# Reshaping a nanobody's loops against a bacterial PH domain

The target is a PH domain-containing protein from Rhodobacterales, possibly just one domain of it: MEKFNFIVDVMNNGPIERMESFVHEEFLFFKEYGMQDRGEWLSEIRELVEGDWQFKEPNLVAENEDVLVFNHIVLDDGQKFRVTAVNFSKDGQTWRLSTHRTLIKD

The starting binder is a 124-residue nanobody: QVQLVESGGGLVQAGGSLRLSCAASERISSFRNMGWFRQAPGKEREFVAAIGLRGGSTDYADSVKGRFTISRDNNKNTISLQMNSLKPEDTAVYYCAAAVLNYDTDIEENYDHWGQGTQVTVSS

The predicted pose of the binder on its target:
């Protein structure tokens, strides 16, 4: 639960510099239609952290020294999604991230 | 101690408008979110609207979307709630609230500071 709570706090409240030491130099974020490296990802989340963005209903699924899985709610174009983030660690740092989203039907 | 003071409440006919204001004793930029909640007699306090103080993003309860507008004025150190097309069911005590940390804006437990409330009464 330590990594989960840390990530939620940094993304909600910042500063983003708290995250940088926890992100592996080889970090890759895999999206549905693309990929971001460490620099691209950190640049994007800096914009989120410096604005009003916040995790909605963050929920821990699993955490150990190798993996962190959690989900949260995203509203997009009036539709509600459950986004699942899967993080893998290398050398005690976040090394791979993928996200997948499922539409939540009313 | 942070103080929040609401003003602008009163009696108005259905279909009318009111503008509530909330003045803070500290710079509102020291908070991450501010918002309005309301409590009608015999009911639990409910979320009305919120504004993020870094980016100005807004959130509204479904019952007030399109009728109410939350705004901020950093120069006056206030937030405001413009209430249009008022209905008798909008009758309540309206409370201003401020949150130091950036969590779900529609959850009253996430707000650290609260005003004393201002009465809004909408007559038929």
């Amino acid at each position: 639960m330590e990594k989960f709570n840390f990530i939620v706090d940094v993304m909600n409240n910042g500063p983003i510099e708290r995250m940088e030491s926890f992100v592996h130099e080889e970090f890759l974020f895999f999206k549905e239609y693309g990929m971001q490296d460490r620099g691209e990802w950190l640049s994007e989340i800096r914009e989120l952290v410096e604005g009003d963005w916040q995790f909605k209903e963050p929920n821990l699924v699993a955490e150990n020294e190798d993996v962190l899985v959690f989900n949260h709610i995203v509203l997009d174009d009036g539709q509600k999604f459950r986004v699942t983030a899967v993080n893998f660690s290398k050398d005690g740092q976040t090394w791979r991230l993928s996200t997948h989203r499922t539409l939540i039907k009313d | 101690q942070v103080q929040l003071v609401e003003s602008g409440g009163g009696l108005v006919q259905a279909g009318g408008s009111l503008r509530l204001s909330c003045a803070a004793s500290e710079r509102i930029s020291s908070f991450r979110n501010m918002g309005w909640f309301r409590q009608a007699p015999g009911k639990e306090r409910e979320f009305v609207a919120a504004i993020g103080l870094r980016g100005g993003s807004t959130d509204y309860a479904d019952s007030v979307k399109g009728r109410f507008t939350i705004s901020r004025d950093n120069n006056k150190n206030t937030i405001s709630l413009q209430m249009n097309s008022l209905k008798p069911e909008d009758t309540a005590v309206y409370y201003c609230a401020a949150a130091v940390l950036n969590y779900d804006t529609d959850i009253e437990e996430n707000y650290d500071h609260w005003g004393q409330g201002t009465q809004v009464t909408v007559s038929s």

Residues are numbered sequentially along each chain, without an antibody numbering scheme. Every structure and outcome here comes from computer prediction, and none was measured.

The site combines the target's helix residues Asn12 and Asn13 with a loop running from Gly51 to Glu57. The nanobody's CDR2 meets Gly51 and Asp52, its CDR3 meets Asn12, Asn13 and Asp52 through Gln54, and its Arg32, in CDR1, bridges helix and loop. Each variant is built on the incumbent, the best design so far, and compared with it. Mutated positions always belong to the nanobody.

## 1. Positions 102 and 104

This variant has threonine in place of Asn102 and tyrosine in place of Asp104, both in CDR3. Asn102 hydrogen-bonds to the target's Asn12, Asn13, Asp52, Trp53 and Gln54, while Asp104's backbone bonds to Gln54.

It is predicted to bind worse, and no reliable pose emerges. Threonine may be too short to replace asparagine's network, though tyrosine could also be responsible.

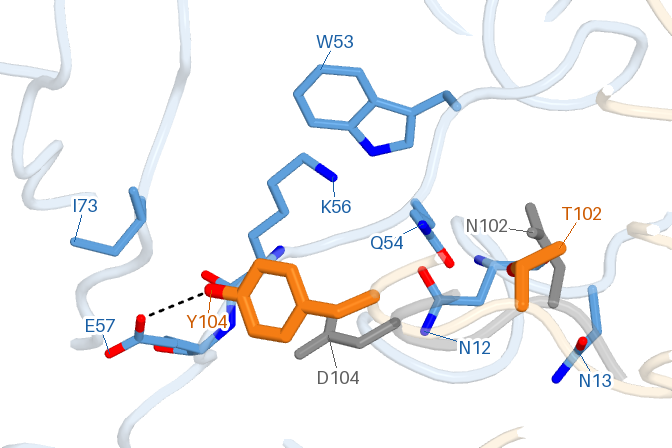
Thr102 and Tyr104 near Asn12, Gln54 and Lys56, with old side chains gray, new ones orange and target residues blue. Dashes in these pictures mark polar contacts in a single prediction; the text follows the consensus of the predictions, so the two can differ.

## 2. Positions 56 and 102

Next come tyrosine in place of Gly56, whose backbone bonds to the target's Asp52, and alanine in place of the well-connected Asn102.

Predicted affinity decreases, and the docking is uncertain. Alanine cannot form side-chain hydrogen bonds, and tyrosine may crowd CDR2.

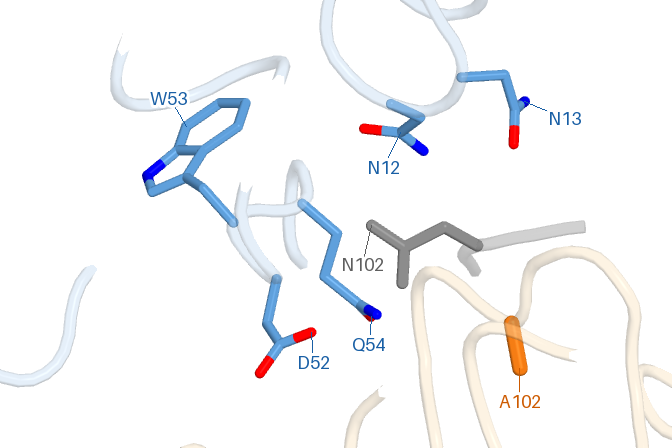
Ala102 near Asn12 and Trp53, overlaid on the incumbent's pose.

## 3. Positions 56 and 103

Here we have asparagine in place of Gly56 and tryptophan in place of Tyr103. The old residues use their backbones to hold the target's Asp52 and Gln54, respectively.

The predicted effect is negative, with no dependable placement. Backbone bonds could survive either mutation, so altered loop shape is one possible cause.

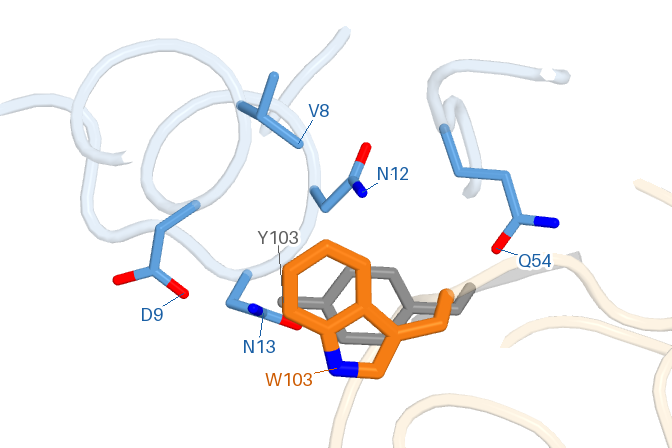
Trp103 near Asp9, Asn13 and Gln54.

## 4. Positions 55 and 101

The mutations are lysine in place of Gly55, whose backbone bonds to the target's Asp52, and arginine in place of Leu101, which rests against the target's Asn13.

This is a much better predicted binder, and it becomes the incumbent. Lys55 keeps the backbone bond and lies against Gly51 and Asp52. Arg101 still touches Asn13 and adds a salt bridge to Asp9, although it also approaches the target's like-charged Arg18.

Further along CDR3, Asp104 now bonds to Glu57's backbone and Thr105 to Gln54, while Asn102 gives up its Asp52 bond and its packing against Gln54. Positive side chains plausibly suit these acidic patches, but neither mutation is tested alone.

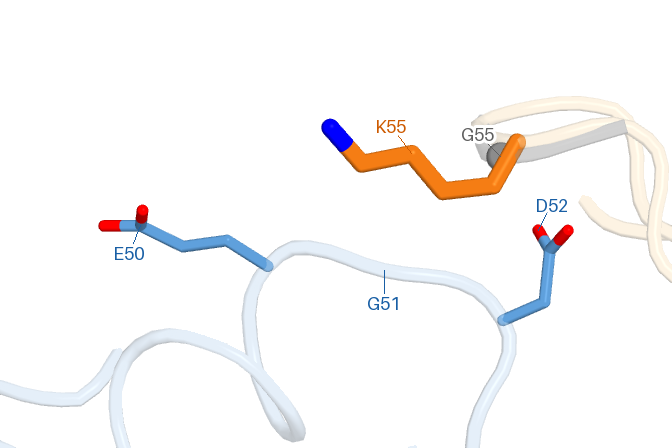
Lys55 beside Glu50, Gly51 and Asp52.

## 5. Positions 102 and 105

Now consider arginine in place of Asn102 and glutamine in place of Thr105. Asn102's side chain bonds to the target's Asn12, Trp53 and Gln54, and Thr105's backbone bonds to Gln54.

Predicted affinity falls sharply. Arg102 reaches Asp52's backbone but loses asparagine's side-chain bonds, and Gln105 only grazes Gln54 and Lys56. Both may be too long for this close fit.

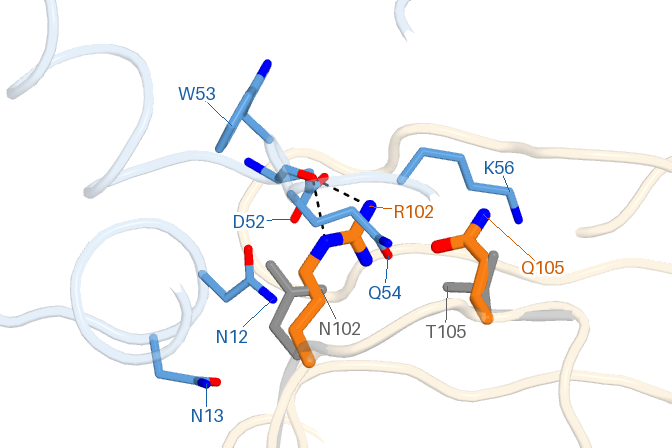
Arg102 and Gln105 near Asn12, Asp52 and Gln54.

## 6. Positions 102 and 104

This pairing puts lysine in place of Asn102, which links the target's helix and loop, and proline in place of Asp104, which bonds to the backbone of the target's Glu57.

The variant is a far poorer predicted binder, without a convincing pose. Lysine cannot both donate and accept hydrogen bonds as an amide does, and proline may distort CDR3.

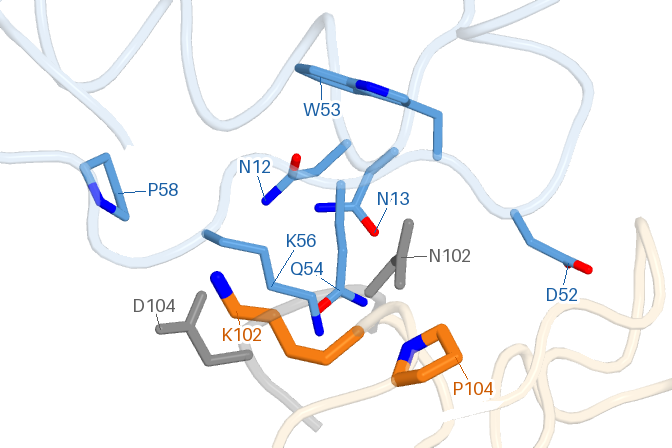
Lys102 and Pro104 near Asn12, Gln54 and Lys56, overlaid on the incumbent's pose.

## 7. Positions 33 and 104

In CDR1 we have histidine in place of Asn33, which just brushes the target's Gln54. With it comes threonine in place of Asp104, the partner of the target's Glu57.

The predicted effect is strongly negative. His33 remains marginal, while Thr104 trades the Glu57 contact for a backbone bond to Gln54. Losing the carboxylate is the likelier cost.

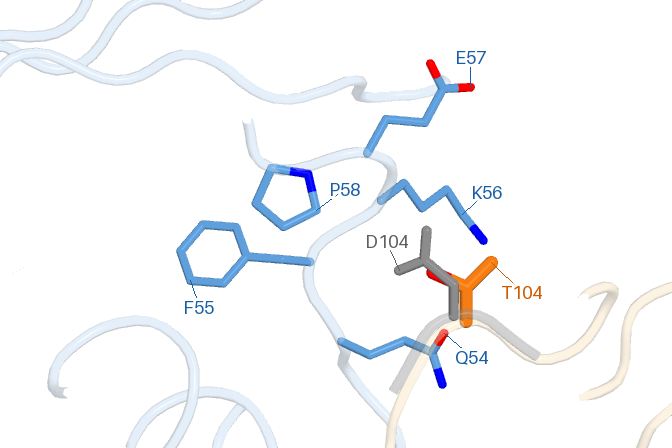
Thr104 near Gln54, Lys56 and Glu57.

## 8. Positions 103 and 105

This variant carries leucine in place of Tyr103 and valine in place of Thr105. Both old backbones bond to the target's Gln54, and in the incumbent tyrosine also bonds to Asp9 and Asn13.

It is predicted to bind much worse. The backbone bonds survive, but tyrosine's side-chain bonds vanish, and Asp104 exchanges Glu57 for a salt bridge with the target's Lys56. Hydrophobic side chains probably suit this polar surface poorly.

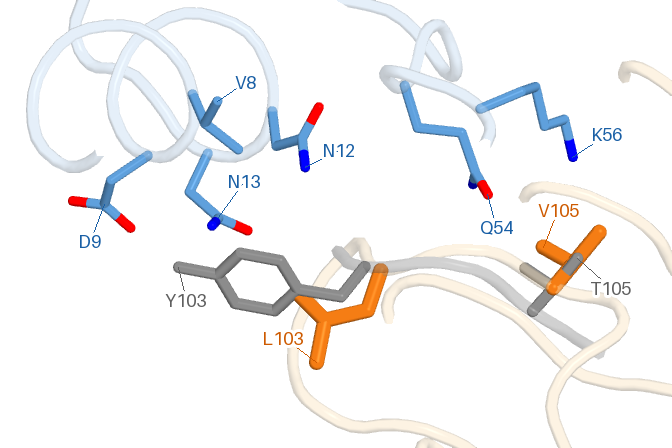
Leu103 and Val105 near Asp9, Asn13 and Gln54.

## 9. Positions 56 and 104

Next are leucine in place of Gly56 and threonine in place of Asp104, at positions holding the target's Asp52 and Glu57.

Predicted affinity drops steeply, leaving the pose unresolved. Thr104 still docks in variant 7, which suggests that bulk at 56 adds trouble of its own.

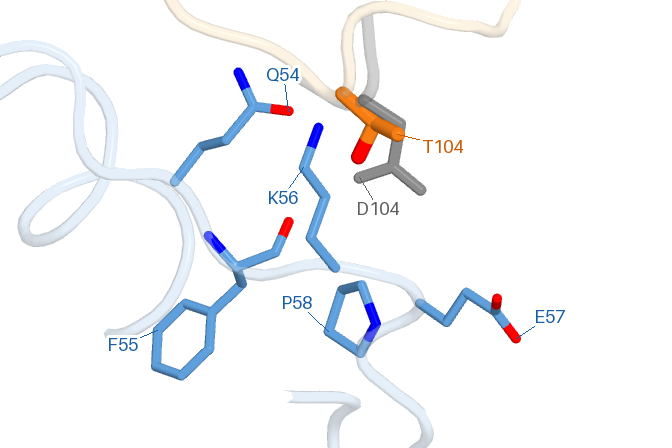
Thr104 near Lys56 and Glu57, overlaid on the incumbent's pose.

## 10. Positions 103 and 105

With phenylalanine in place of Tyr103 and glycine in place of Thr105, two hydroxyls disappear. Tyrosine's bonds to the target's Asp9 and Asn13, and both residues hold Gln54 by their backbones.

The result is a poorer predicted binder. The backbone bonds persist, Asn33 and Asn102 gain contact with Gln54, and Asp104 pairs with Lys56. These gains apparently fail to offset the lost helix contacts or a floppier loop.

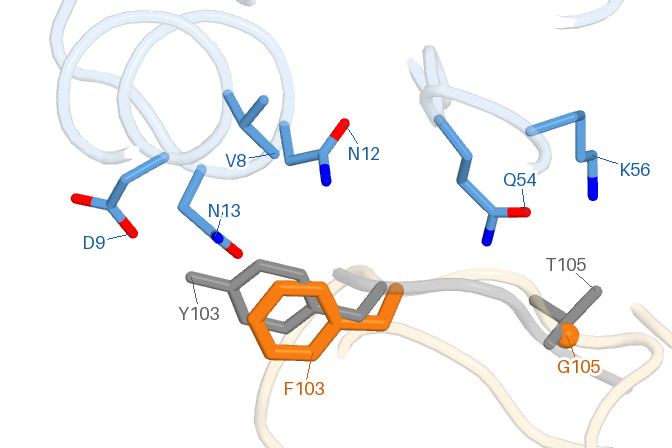
Phe103 and Gly105 near Asp9, Asn13 and Gln54.

## 11. Positions 54 and 101

Here the mutations are serine in place of Arg54 and glutamine in place of Arg101. Arg54 lies against the target's Gly51 and bonds to Val49's backbone and Asp52. Arg101 forms the Asp9 salt bridge.

The predicted effect is heavily negative, and no trustworthy complex forms. Removing positive charge opposite two acidic patches is a likely cause.

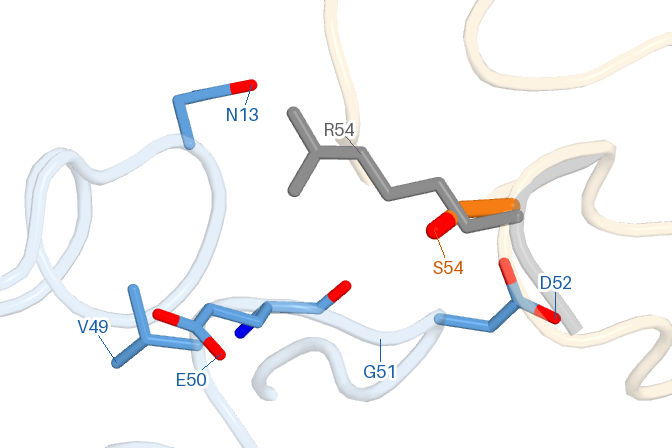
Ser54 near Val49, Gly51 and Asp52, overlaid on the incumbent's pose.

## 12. Positions 103 and 105

This variant has glutamate in place of Tyr103 and serine in place of Thr105. Again, tyrosine bonds to the target's Asp9 and Asn13, and both backbones hold Gln54.

Predicted affinity increases, making this the new incumbent. Glu103 keeps only the backbone bond, so tyrosine's helix contacts are dispensable in this setting. Ser105 adds side-chain bonds to Gln54 and Lys56, and the nanobody's Asp104 and Asp106 form salt bridges with Lys56.

The Asp104 bridge also appears in variants 8 and 10, so it is insufficient alone. The fuller polar network around Lys56 may explain the gain, though the two mutations cannot be separated.

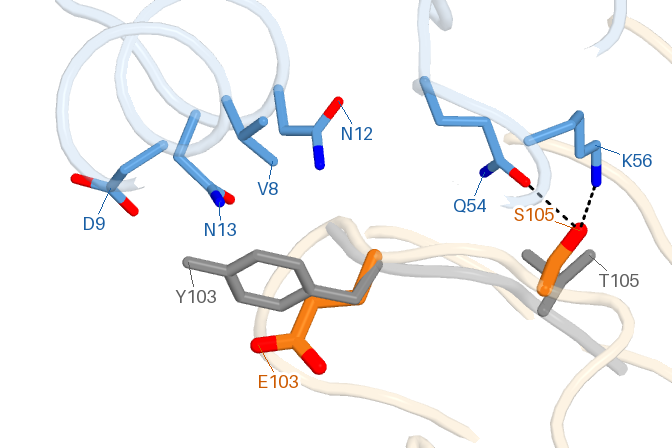
Glu103 and Ser105 near Asn12, Gln54 and Lys56.

## 13. Positions 103 and 104

Now we have glutamine in place of Glu103, whose backbone holds the target's Gln54, and isoleucine in place of Asp104, which engages Lys56 and Glu57.

The variant is predicted to bind far worse and has no settled pose. Both mutations remove negative charge, and isoleucine cannot form the Lys56 salt bridge, a plausible source of the loss.

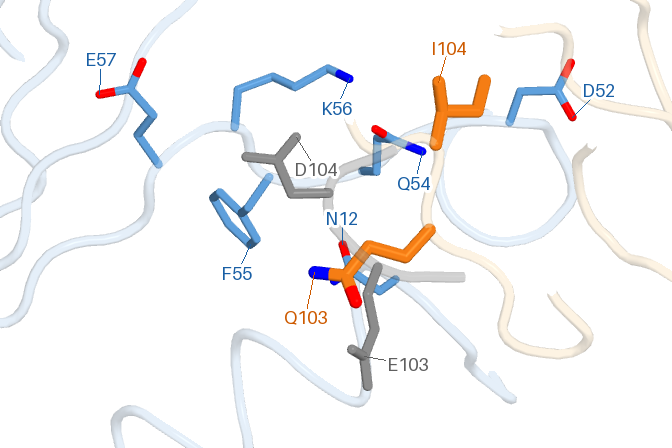
Gln103 and Ile104 near Gln54, Lys56 and Glu57, overlaid on the incumbent's pose.

## 14. Positions 32 and 102

The mutations are glycine in place of Arg32, which bonds to the target's backbone at Asn12 and Gly51, and isoleucine in place of Asn102, which bonds to Asn12, Asn13, Trp53 and Gln54.

Predicted affinity decreases greatly, and the placement is unreliable. Neither replacement has a polar side chain, so the links spanning helix and loop are probably lost.

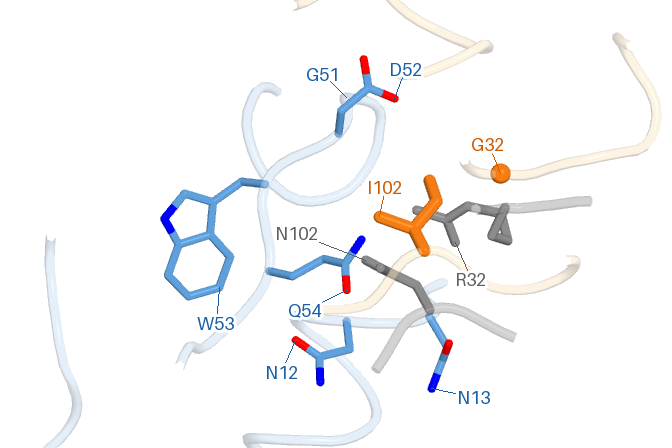
Gly32 and Ile102 near Asn12, Gly51 and Trp53.

## 15. Positions 54 and 104

This pair is threonine in place of Arg54, which reaches the target's Val49, Gly51 and Asp52, and glutamate in place of Asp104, partner to Lys56 and Glu57.

It is a much poorer predicted binder, with no credible docking. Threonine lacks arginine's reach and charge. Glutamate preserves charge, but its extra length could also matter.

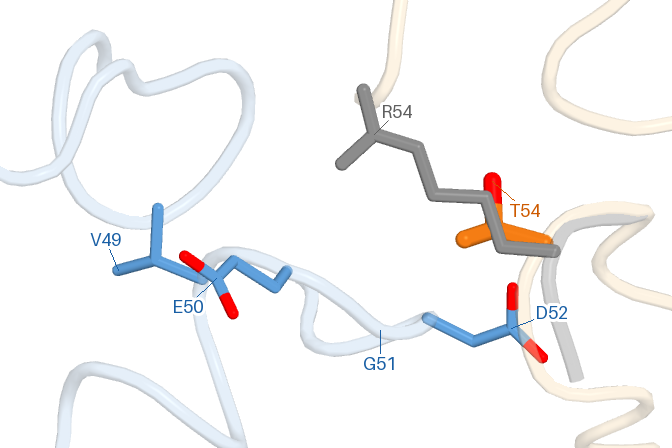
Thr54 near Val49, Gly51 and Asp52, overlaid on the incumbent's pose.

## 16. Positions 33 and 56

Here come arginine in place of Asn33, which hardly contacts the target's Gln54, and threonine in place of Gly56, whose backbone bonds to Asp52.

The predicted effect is markedly negative. Thr56 keeps its bond, and Arg33 bonds to Asp52's backbone and leans on Gln54. Asn102 gains an Asp52 bond but stops packing against Asn12, while Glu103 bonds to Asn12 and nears the like-charged Asp9. That repulsion may contribute, but the contacts do not clearly explain so large a loss.

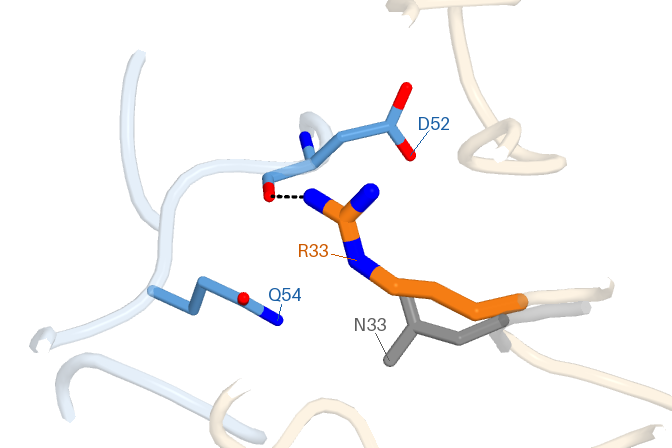
Arg33 beside Asp52 and Gln54.

## 17. Positions 103 and 105

This variant puts leucine in place of both Glu103 and Ser105. Their backbones hold the target's Gln54, and serine's hydroxyl bonds to Gln54 and Lys56.

Predicted affinity is far lower, and the pose is in doubt. As in variant 8, greasy side chains seem mismatched to this polar loop.

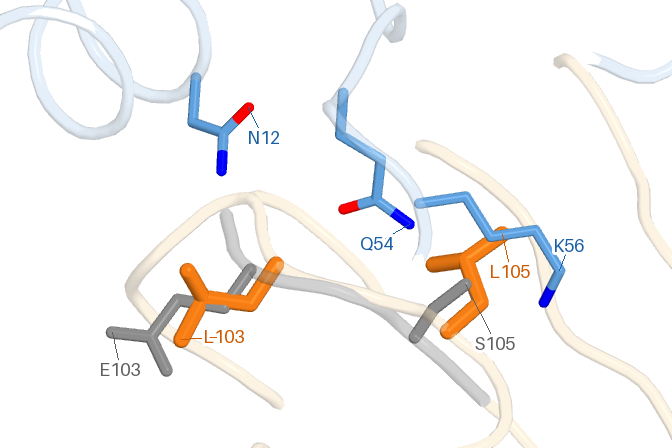
Leu103 and Leu105 near Asn12, Gln54 and Lys56.

## What this target wants

The best design is variant 12, carrying Lys55, Arg101, Glu103 and Ser105: QVQLVESGGGLVQAGGSLRLSCAASERISSFRNMGWFRQAPGKEREFVAAIGLRKGSTDYADSVKGRFTISRDNNKNTISLQMNSLKPEDTAVYYCAAAVRNEDSDIEENYDHWGQGTQVTVSS

It is predicted to bind far better than the starting nanobody, although confidence in its modelled interface is only moderate.

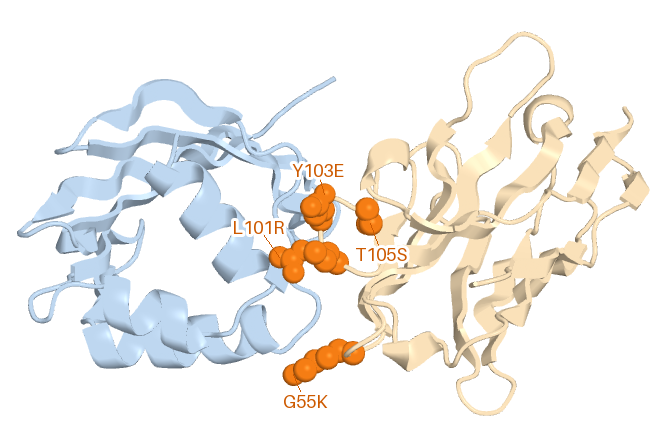
The final complex, with the target pale blue, the nanobody pale orange and the mutated side chains as orange spheres.

The predictions favor a polar binder with charges matched locally. Long, positive side chains suit the acidic patches: Arg101 against the target's Asp9, and Arg54 and Lys55 along its Val49 to Asp52 stretch. The target's Lys56 calls for the opposite charge, supplied by the nanobody's Asp59, Asp104 and Asp106, with a small hydroxyl at 105 alongside.

Between these patches, the predictions favor keeping Arg32 and the compact amide of Asn102, which tie the target's helix to its loop. Gly56 and Ser57 hold the target's Asp52, while the backbones at 103 and 105 hold its Gln54. Glutamate works at 103 when paired with Ser105.

The mutations to avoid, on these predictions, are hydrophobic replacements across 102 to 105, any side chain at 56, larger residues at 33, shortening Arg54, and replacing Asn102 or Asp104. All were tested in pairs, so the case against any single one remains an inference.